# Shaping a nanobody against MerR

The target is the regulatory protein MerR from Actinomycetes, or possibly one domain of it. Its binding site is a mostly helical surface where hydrophobic side chains lie among polar groups and short loops.

Target sequence: MAVDKLDDEDYPAWTMGQAADALDVQPAFLRSLDAAEVVQAHRSSGGHRRYSRRQLRLAARVRELFDDGMTLAAAERIVRLEDELAASRAENADLRRRLGEQAESTETERED

Starting nanobody: EVQLVESGGGLVQAGGSLRLSCVASGITVDNAFLAWYRQPPGNERDWVATIYLDNIYYADSVKGRFTVSRDNAKNTLYLQMNSLEPEDTATYYCWDVQGNIWGQGTLVTVSS

This is the structural model for those sequences.
Amino acid sequence: MAVDKLDDEDYPAWTMGQAADALDVQPAFLRSLDAAEVVQAHRSSGGHRRYSRRQLRLAARVRELFDDGMTLAAAERIVRLEDELAASRAENADLRRRLGEQAESTETERED
Amino acid sequence: EVQLVESGGGLVQAGGSLRLSCVASGITVDNAFLAWYRQPPGNERDWVATIYLDNIYYADSVKGRFTVSRDNAKNTLYLQMNSLEPEDTATYYCWDVQGNIWGQGTLVTVSS
Repeated sequence: MAVDKLDDEDYPAWTMGQAADALDVQPAFLRSLDAAEVVQAHRSSGGHRRYSRRQLRLAARVRELFDDGMTLAAAERIVRLEDELAASRAENADLRRRLGEQAESTETERED
Repeated sequence: EVQLVESGGGLVQAGGSLRLSCVASGITVDNAFLAWYRQPPGNERDWVATIYLDNIYYADSVKGRFTVSRDNAKNTLYLQMNSLEPEDTATYYCWDVQGNIWGQGTLVTVSS
């Protein structure tokens, strides 16, 4: 493992061609999502489109939802809700961990 | 089954205008995620414009000269092309991004 940037899922490491190959989609698909501001590629200093790992997941999810017959509006809403749910679950897990640590500390003090 | 049929292409002098039509069946243009692309001779397809609900986006090279519109009664998407330049010479395609269906294309030739 050589570069810390590869651990950052928001780092824009992939060209449009590399992203299209990774997702097995046409480059036109990614360009159209960028144009519609659904998955907006980052721009390099030379103006070239770059995609992050998170954006690849989002684009892949949109393609899946389209293949299931969803409209773009439905796909956008589902992806947004899925992201919000994941964030909420991560927060709940962190809070429960902290509460478990507090309960454990209190129990240890009572046993004195 | 989704079908897209482009028409309105032809030979036009520089500075002239053409209106292309894309007649759709199997989808409703009113709420579809649609795009115009063009393929200049010997080159790859280039994005021209995208329409999704009330939002229309244009490539910089055509902004101000090309206009996308719909006729929901005829289930038709239009591309009005004004101030045509020889560099606009291409086969123009209508694309259903969601369903991944391309039309057959219509040839536009702009002469000097």

All structures and outcomes here are predictions from a model, and none has been checked by experiment. Residues are numbered sequentially along each chain, without an antibody scheme.

At the start, the binder's Phe33 rests against target Ser32, Leu33, Ala36, Phe66 and Leu72. Its framework covers target Ala28, Arg31, Ser32 and Ala35, while CDR2 and CDR3 add further contacts. Every change is made to the best nanobody so far, called the working design.

## Design 1

What follows from changing Phe33 to Trp in CDR1 and Tyr57 to Lys in CDR2?

Predicted affinity decreases sharply, and no reliable pose emerges. Tryptophan may be too large for the largely hydrophobic patch under Phe33, while lysine removes a ring that lay against target Ala35, Ala36 and Glu37. This pair cannot separate the two effects.

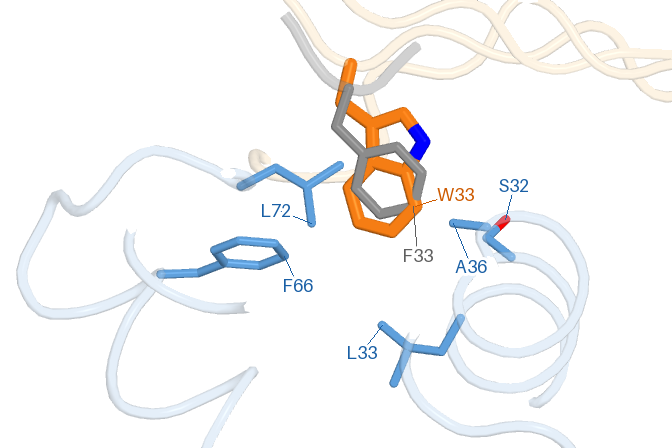
Phe33 to Trp, with the old side chain gray, the new one orange, and target Ser32, Leu33, Ala36, Phe66 and Leu72 blue. Each close-up shows one of several predicted models, with close polar atoms joined by dashes; the text goes by what most predictions agree on, which may be fewer bonds.

## Design 2

How does Tyr57 to Asn fare alongside Asn100 to Ser in CDR3?

Computed binding goes up greatly, making this the working design. Asn57 touches less surface than tyrosine but keeps target Ala35 and hydrogen-bonds to its backbone. Position 100 switches its hydrogen bond from target Gln26 to Arg63. Meanwhile, binder Trp102 picks up Gln26, and the backbone of binder Val97 releases Arg63. Either change, or both, could account for the gain.

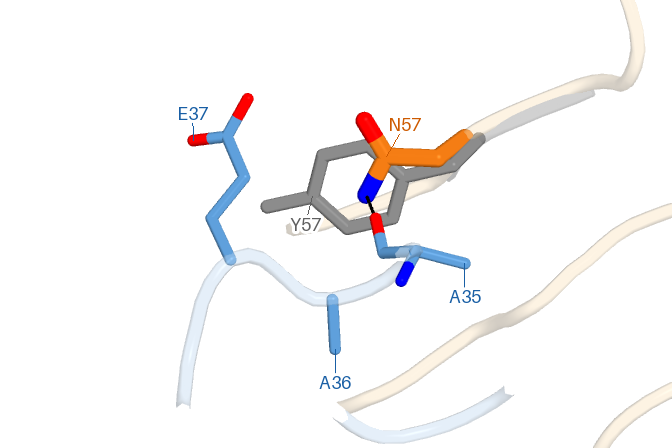
Tyr57 to Asn beside target Ala35, Ala36 and Glu37.

## Design 3

What about Tyr52 to Val in CDR2 with Trp95 to Phe in CDR3?

Predicted affinity is about the same, so neither is kept. Val52 still touches target Leu72 but loses tyrosine's packing and hydrogen bond with Ala73. Phe95 retains target Ala28 and gives up Phe29. A new hydrogen bond from the backbone of binder Ser100 to target Gln26 may offset these losses.

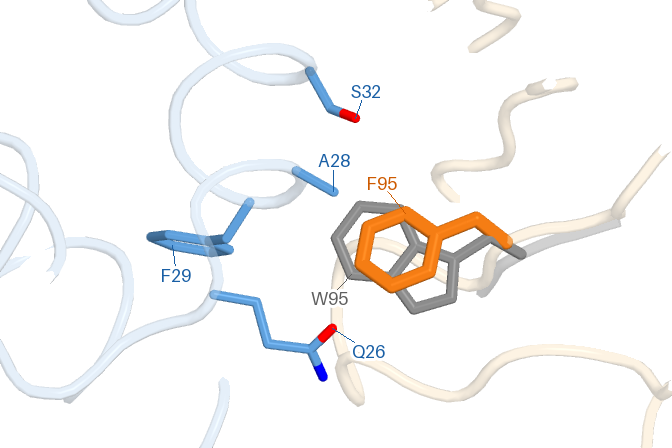
Trp95 to Phe near target Gln26, Ala28, Phe29 and Ser32.

## Design 4

What does Gln98 to Lys do in CDR3?

Predicted affinity increases, and Lys98 joins the working design. Like glutamine, it lies against target Phe66, hydrogen-bonds to the Met70 backbone and holds Arg63 through its own backbone. It also reaches target Gly69, adding packing and a hydrogen bond. Lysine's positive tip plausibly suits the carbonyl oxygens of this loop. Elsewhere, binder Tyr37 gains a bond to the target Ser32 backbone, while binder Asn57 loses its packing against target Ala35.

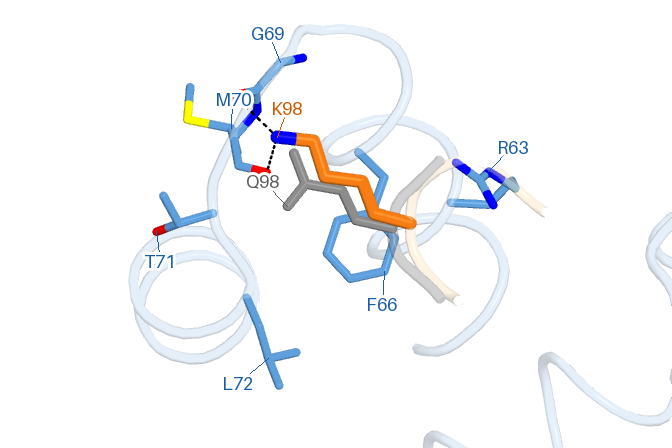
Gln98 to Lys with target Arg63, Phe66, Gly69 and Met70.

## Design 5

How does the interface respond to Asn57 to Lys?

Computed binding holds roughly steady, and the working design keeps asparagine. A hydrogen bond to the backbone of target Ala35 gives way to a salt bridge with target Glu37. The trade seems about even, perhaps because charged groups must shed water to pair.

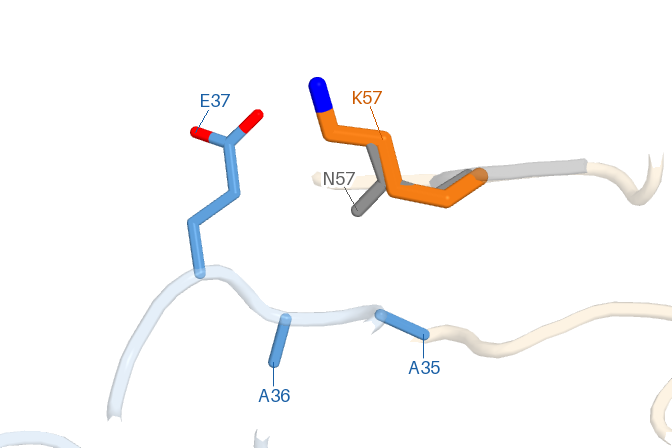
Asn57 to Lys beside target Ala35, Ala36 and Glu37.

## Design 6

What is the effect of Asn55 to Leu in CDR2?

Computed binding goes down steeply. Asn55 only grazes target Ala36, so lost contacts do not explain why the variant has no dependable pose. Asparagine often supports tight turns, and leucine may disturb the loop's shape.

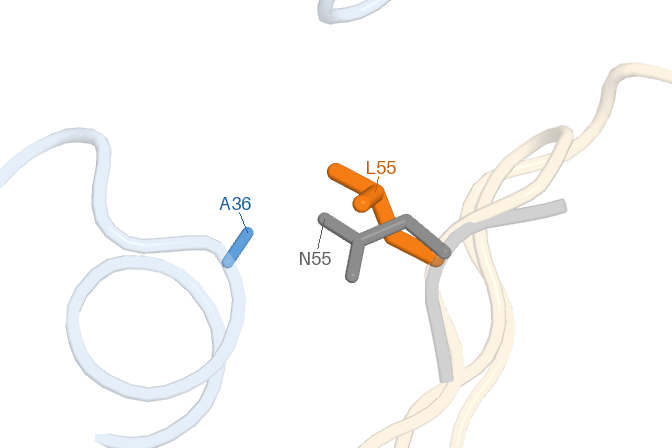
Asn55 to Leu near target Ala36.

## Design 7

Where does Ser100 to Asp lead?

Predicted affinity decreases greatly, and the binder cannot be placed with confidence. Serine hydrogen-bonds to target Arg63, which might seem a natural partner for aspartate. The carboxylate may, however, have an unsuitable geometry or be too costly to bury here.

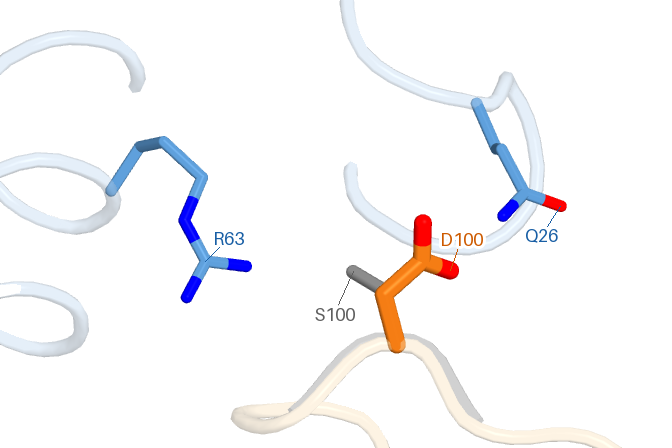
Ser100 to Asp, laid onto the earlier pose, with target Gln26 and Arg63.

## Design 8

What happens with Val97 to Thr in CDR3?

There is a large decrease in predicted affinity, with no convincing pose. Valine sits against target Phe29 and Ser32. Threonine has almost the same shape but swaps a methyl for a hydroxyl, suggesting that this contact needs a nonpolar surface.

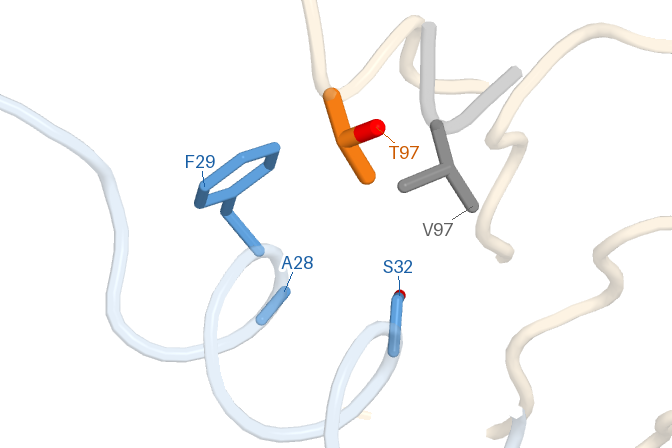
Val97 to Thr beside target Ala28, Phe29 and Ser32.

## Design 9

How do Thr50 to Ile in CDR2 and Val97 to Phe act together?

Computed binding goes far down, and the pose becomes uncertain. Thr50 barely reaches target Ala35 and Ala36, whereas Val97 already meets target Phe29 and Ser32. A ring at 97 could crowd that helix, though Ile50 may also contribute.

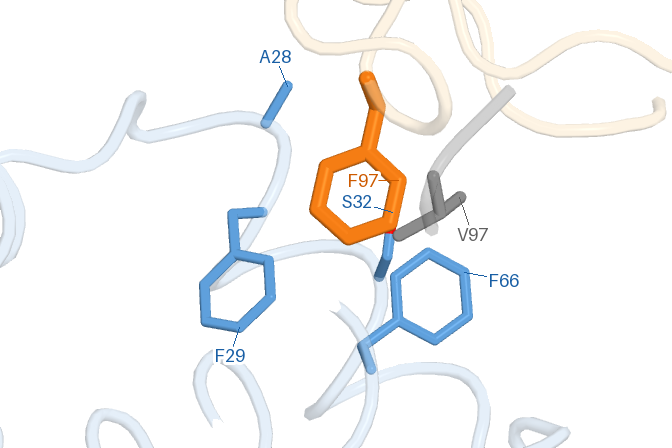
Val97 to Phe with target Ala28, Phe29, Ser32 and Phe66.

## Design 10

What comes of Asp30 to Ser in CDR1?

Predicted affinity is essentially unchanged, and Asp30 stays. Neither side chain makes a lasting contact with the target, which probably explains why removing the charge matters so little.

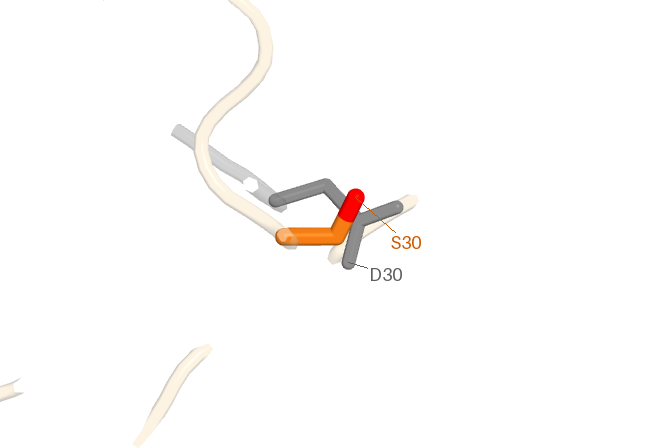
Asp30 to Ser, with no target residue close enough to draw.

## Design 11

What does Lys98 to Glu do?

Computed binding goes down sharply. Glutamate keeps target Phe66 and finds Thr71 and the Leu72 backbone, but the hydrogen bonds to Arg63, Gly69 and Met70 disappear. Its carboxylate cannot donate to backbone carbonyls, a likely reason for the loss. Binder Tyr37 and Trp95 also each lose a hydrogen bond to target Ser32.

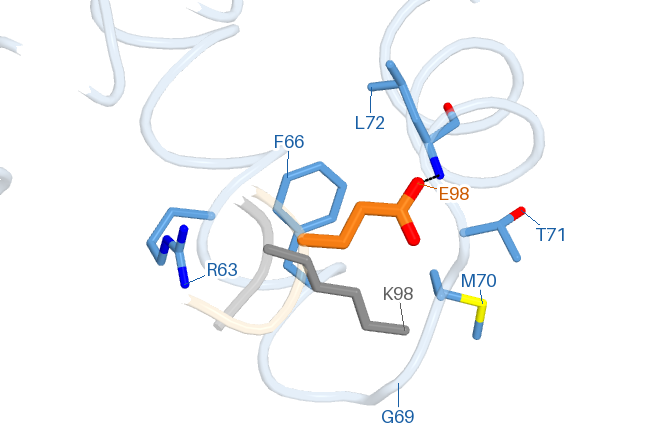
Lys98 to Glu among target Arg63, Phe66, Gly69, Met70, Thr71 and Leu72.

## Design 12

How does Ala35 to Tyr in the binder's CDR1 combine with Trp95 to Leu?

Predicted affinity decreases heavily, leaving no trustworthy pose. In the working design, Trp95 lies against target Gln26 and Ala28 and hydrogen-bonds to Ser32, which binder Ala35 just brushes. Leucine cannot make that bond, and tyrosine may not fit in alanine's space. Either could be responsible.

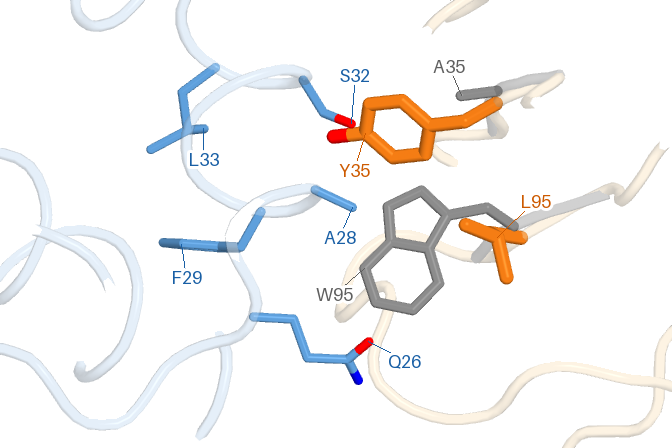
Ala35 to Tyr and Trp95 to Leu, laid onto the earlier pose, with target Gln26, Ala28, Phe29, Ser32 and Leu33.

## Design 13

What results from Lys98 to Arg together with Ser100 to Asn?

Computed binding goes down by a wide margin. Arginine preserves lysine's hydrogen bonds but leans on target Thr71 in place of Gly69. Asn100 bonds to target Gln26 instead of Arg63. Binder Tyr37 and Trp95 each lose a bond to target Ser32, and Tyr37 also leaves target Arg31. The pair may therefore disturb how the binder sits on that helix.

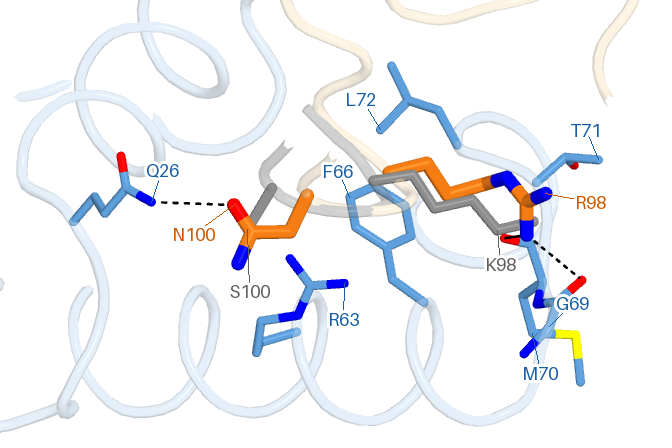
Lys98 to Arg and Ser100 to Asn with target Gln26, Arg63, Phe66, Gly69, Met70 and Thr71.

## Design 14

What if Phe33 to Trp accompanies Ser100 to Asp?

Predicted affinity decreases steeply, and no clear pose is found. The changes affect both the patch around target Leu33 and Phe66 and the hydrogen bond to target Arg63. Asp100 alone produces a large loss in design 7, so this says little about tryptophan.

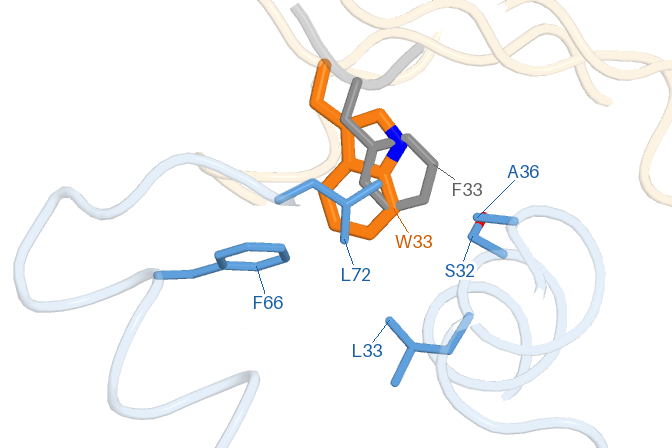
Phe33 to Trp against target Ser32, Leu33, Ala36, Phe66 and Leu72.

## Design 15

How do Val97 to Ile and Lys98 to Phe fare?

Computed binding goes down greatly, and the nanobody adopts a different pose. Ile97 now meets target Trp14 and Arg53, while Phe98 lies against target Leu56, Arg57 and Ala60. Phenylalanine cannot replace lysine's bonds to the target's Gly69 and Met70, and isoleucine adds bulk, so either may disfavor the original placement.

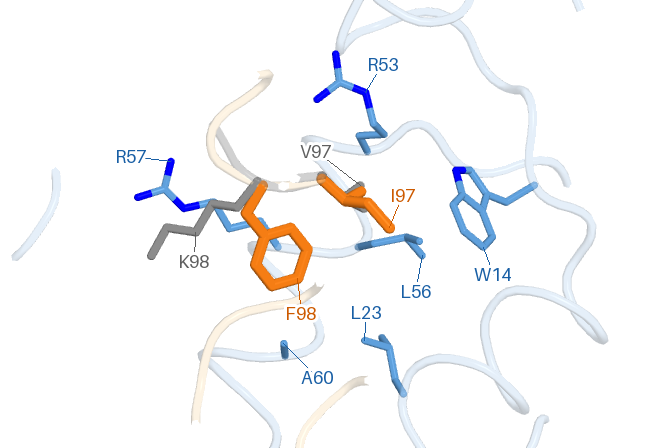
Val97 to Ile and Lys98 to Phe, with the old binder laid onto the new pose, near target Trp14, Arg53, Leu56, Arg57 and Ala60.

## Design 16

What follows from Asn57 to Thr plus Lys98 to Ile?

A large decrease in predicted affinity follows, without a reliable pose. Isoleucine has no side-chain donor for the backbone of target Gly69 and Met70, consistent with a need for one at 98. Threonine might also miss asparagine's bond to target Ala35.

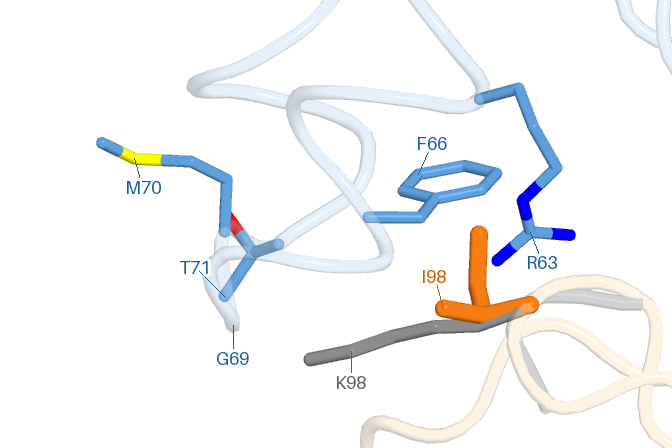
Lys98 to Ile, laid onto the earlier pose, with target Arg63, Phe66, Gly69 and Met70.

## Design 17

What happens when Asn57 to Lys is paired with Trp95 to Phe?

Computed binding goes up, and both changes enter the working design. Lys57 exchanges the bond to target Ala35 for a salt bridge with Glu37. Phe95 keeps target Ala28 but gives up Gln26 and Ser32, while the backbone of binder Ser100 gains a bond to Gln26. That bond also appears in design 3, so the smaller ring may make room for it. Lys57 alone is neutral, as is Phe95 with Val52, suggesting that the benefit depends on context.

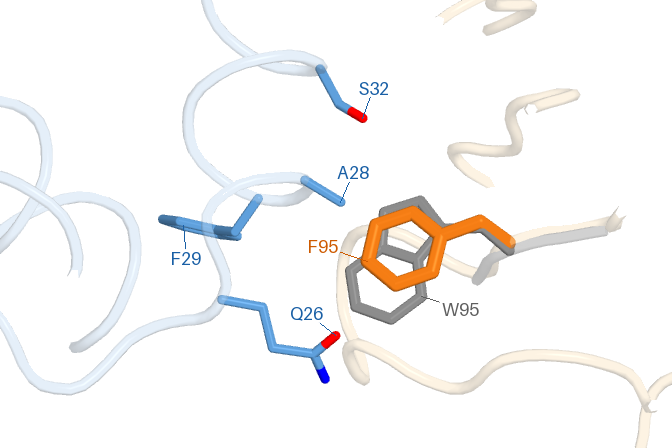
Trp95 to Phe beside target Gln26, Ala28, Phe29 and Ser32.

## Design 18

What is the effect of Phe33 to Glu?

Predicted affinity decreases sharply, and the model finds no secure placement. Phenylalanine spans target Ser32, Leu33, Ala36, Phe66 and Leu72. Glutamate probably sacrifices that packing while bringing a charge onto a mostly nonpolar surface, and it is not kept.

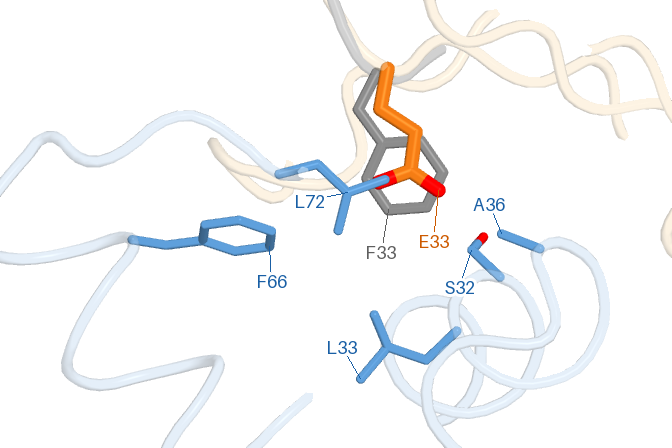
Phe33 to Glu, laid onto the earlier pose, with target Ser32, Leu33, Ala36, Phe66 and Leu72.

## What this target wants

Design 17 is the best overall, with predicted affinity far above the start. It carries Tyr57 to Lys, Trp95 to Phe, Gln98 to Lys and Asn100 to Ser.

Final nanobody: EVQLVESGGGLVQAGGSLRLSCVASGITVDNAFLAWYRQPPGNERDWVATIYLDNIKYADSVKGRFTVSRDNAKNTLYLQMNSLEPEDTATYYCFDVKGSIWGQGTLVTVSS

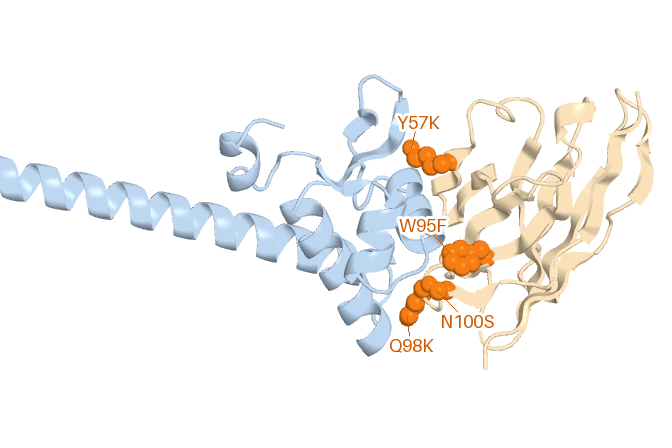
The final complex, with the target pale blue, the binder pale orange and the side chains that differ from the start as orange spheres.

The predictions favor a nonpolar center, with binder Phe33 on the patch around target Leu33, Phe66 and Leu72, and binder Val97 against target Phe29. Framework Tyr37, Trp47 and Trp102 cover the target from Gln26 to Ala35, although no design varies them.

Around this center, they favor lysine at binder position 98, donating hydrogen bonds to the backbone of target Gly69 and Met70, and a small, neutral serine at 100 near target Gln26. Binder Lys57, facing target Glu37, and Phe95, resting on target Ala28, are favored as a pair.

They disfavor negative charge at binder positions 33, 98 and 100, polar threonine at 97, and leucine at 55. Extra bulk at 33, 35 or 97 and hydrophobic residues at 98 also look risky, though that evidence comes only from paired changes.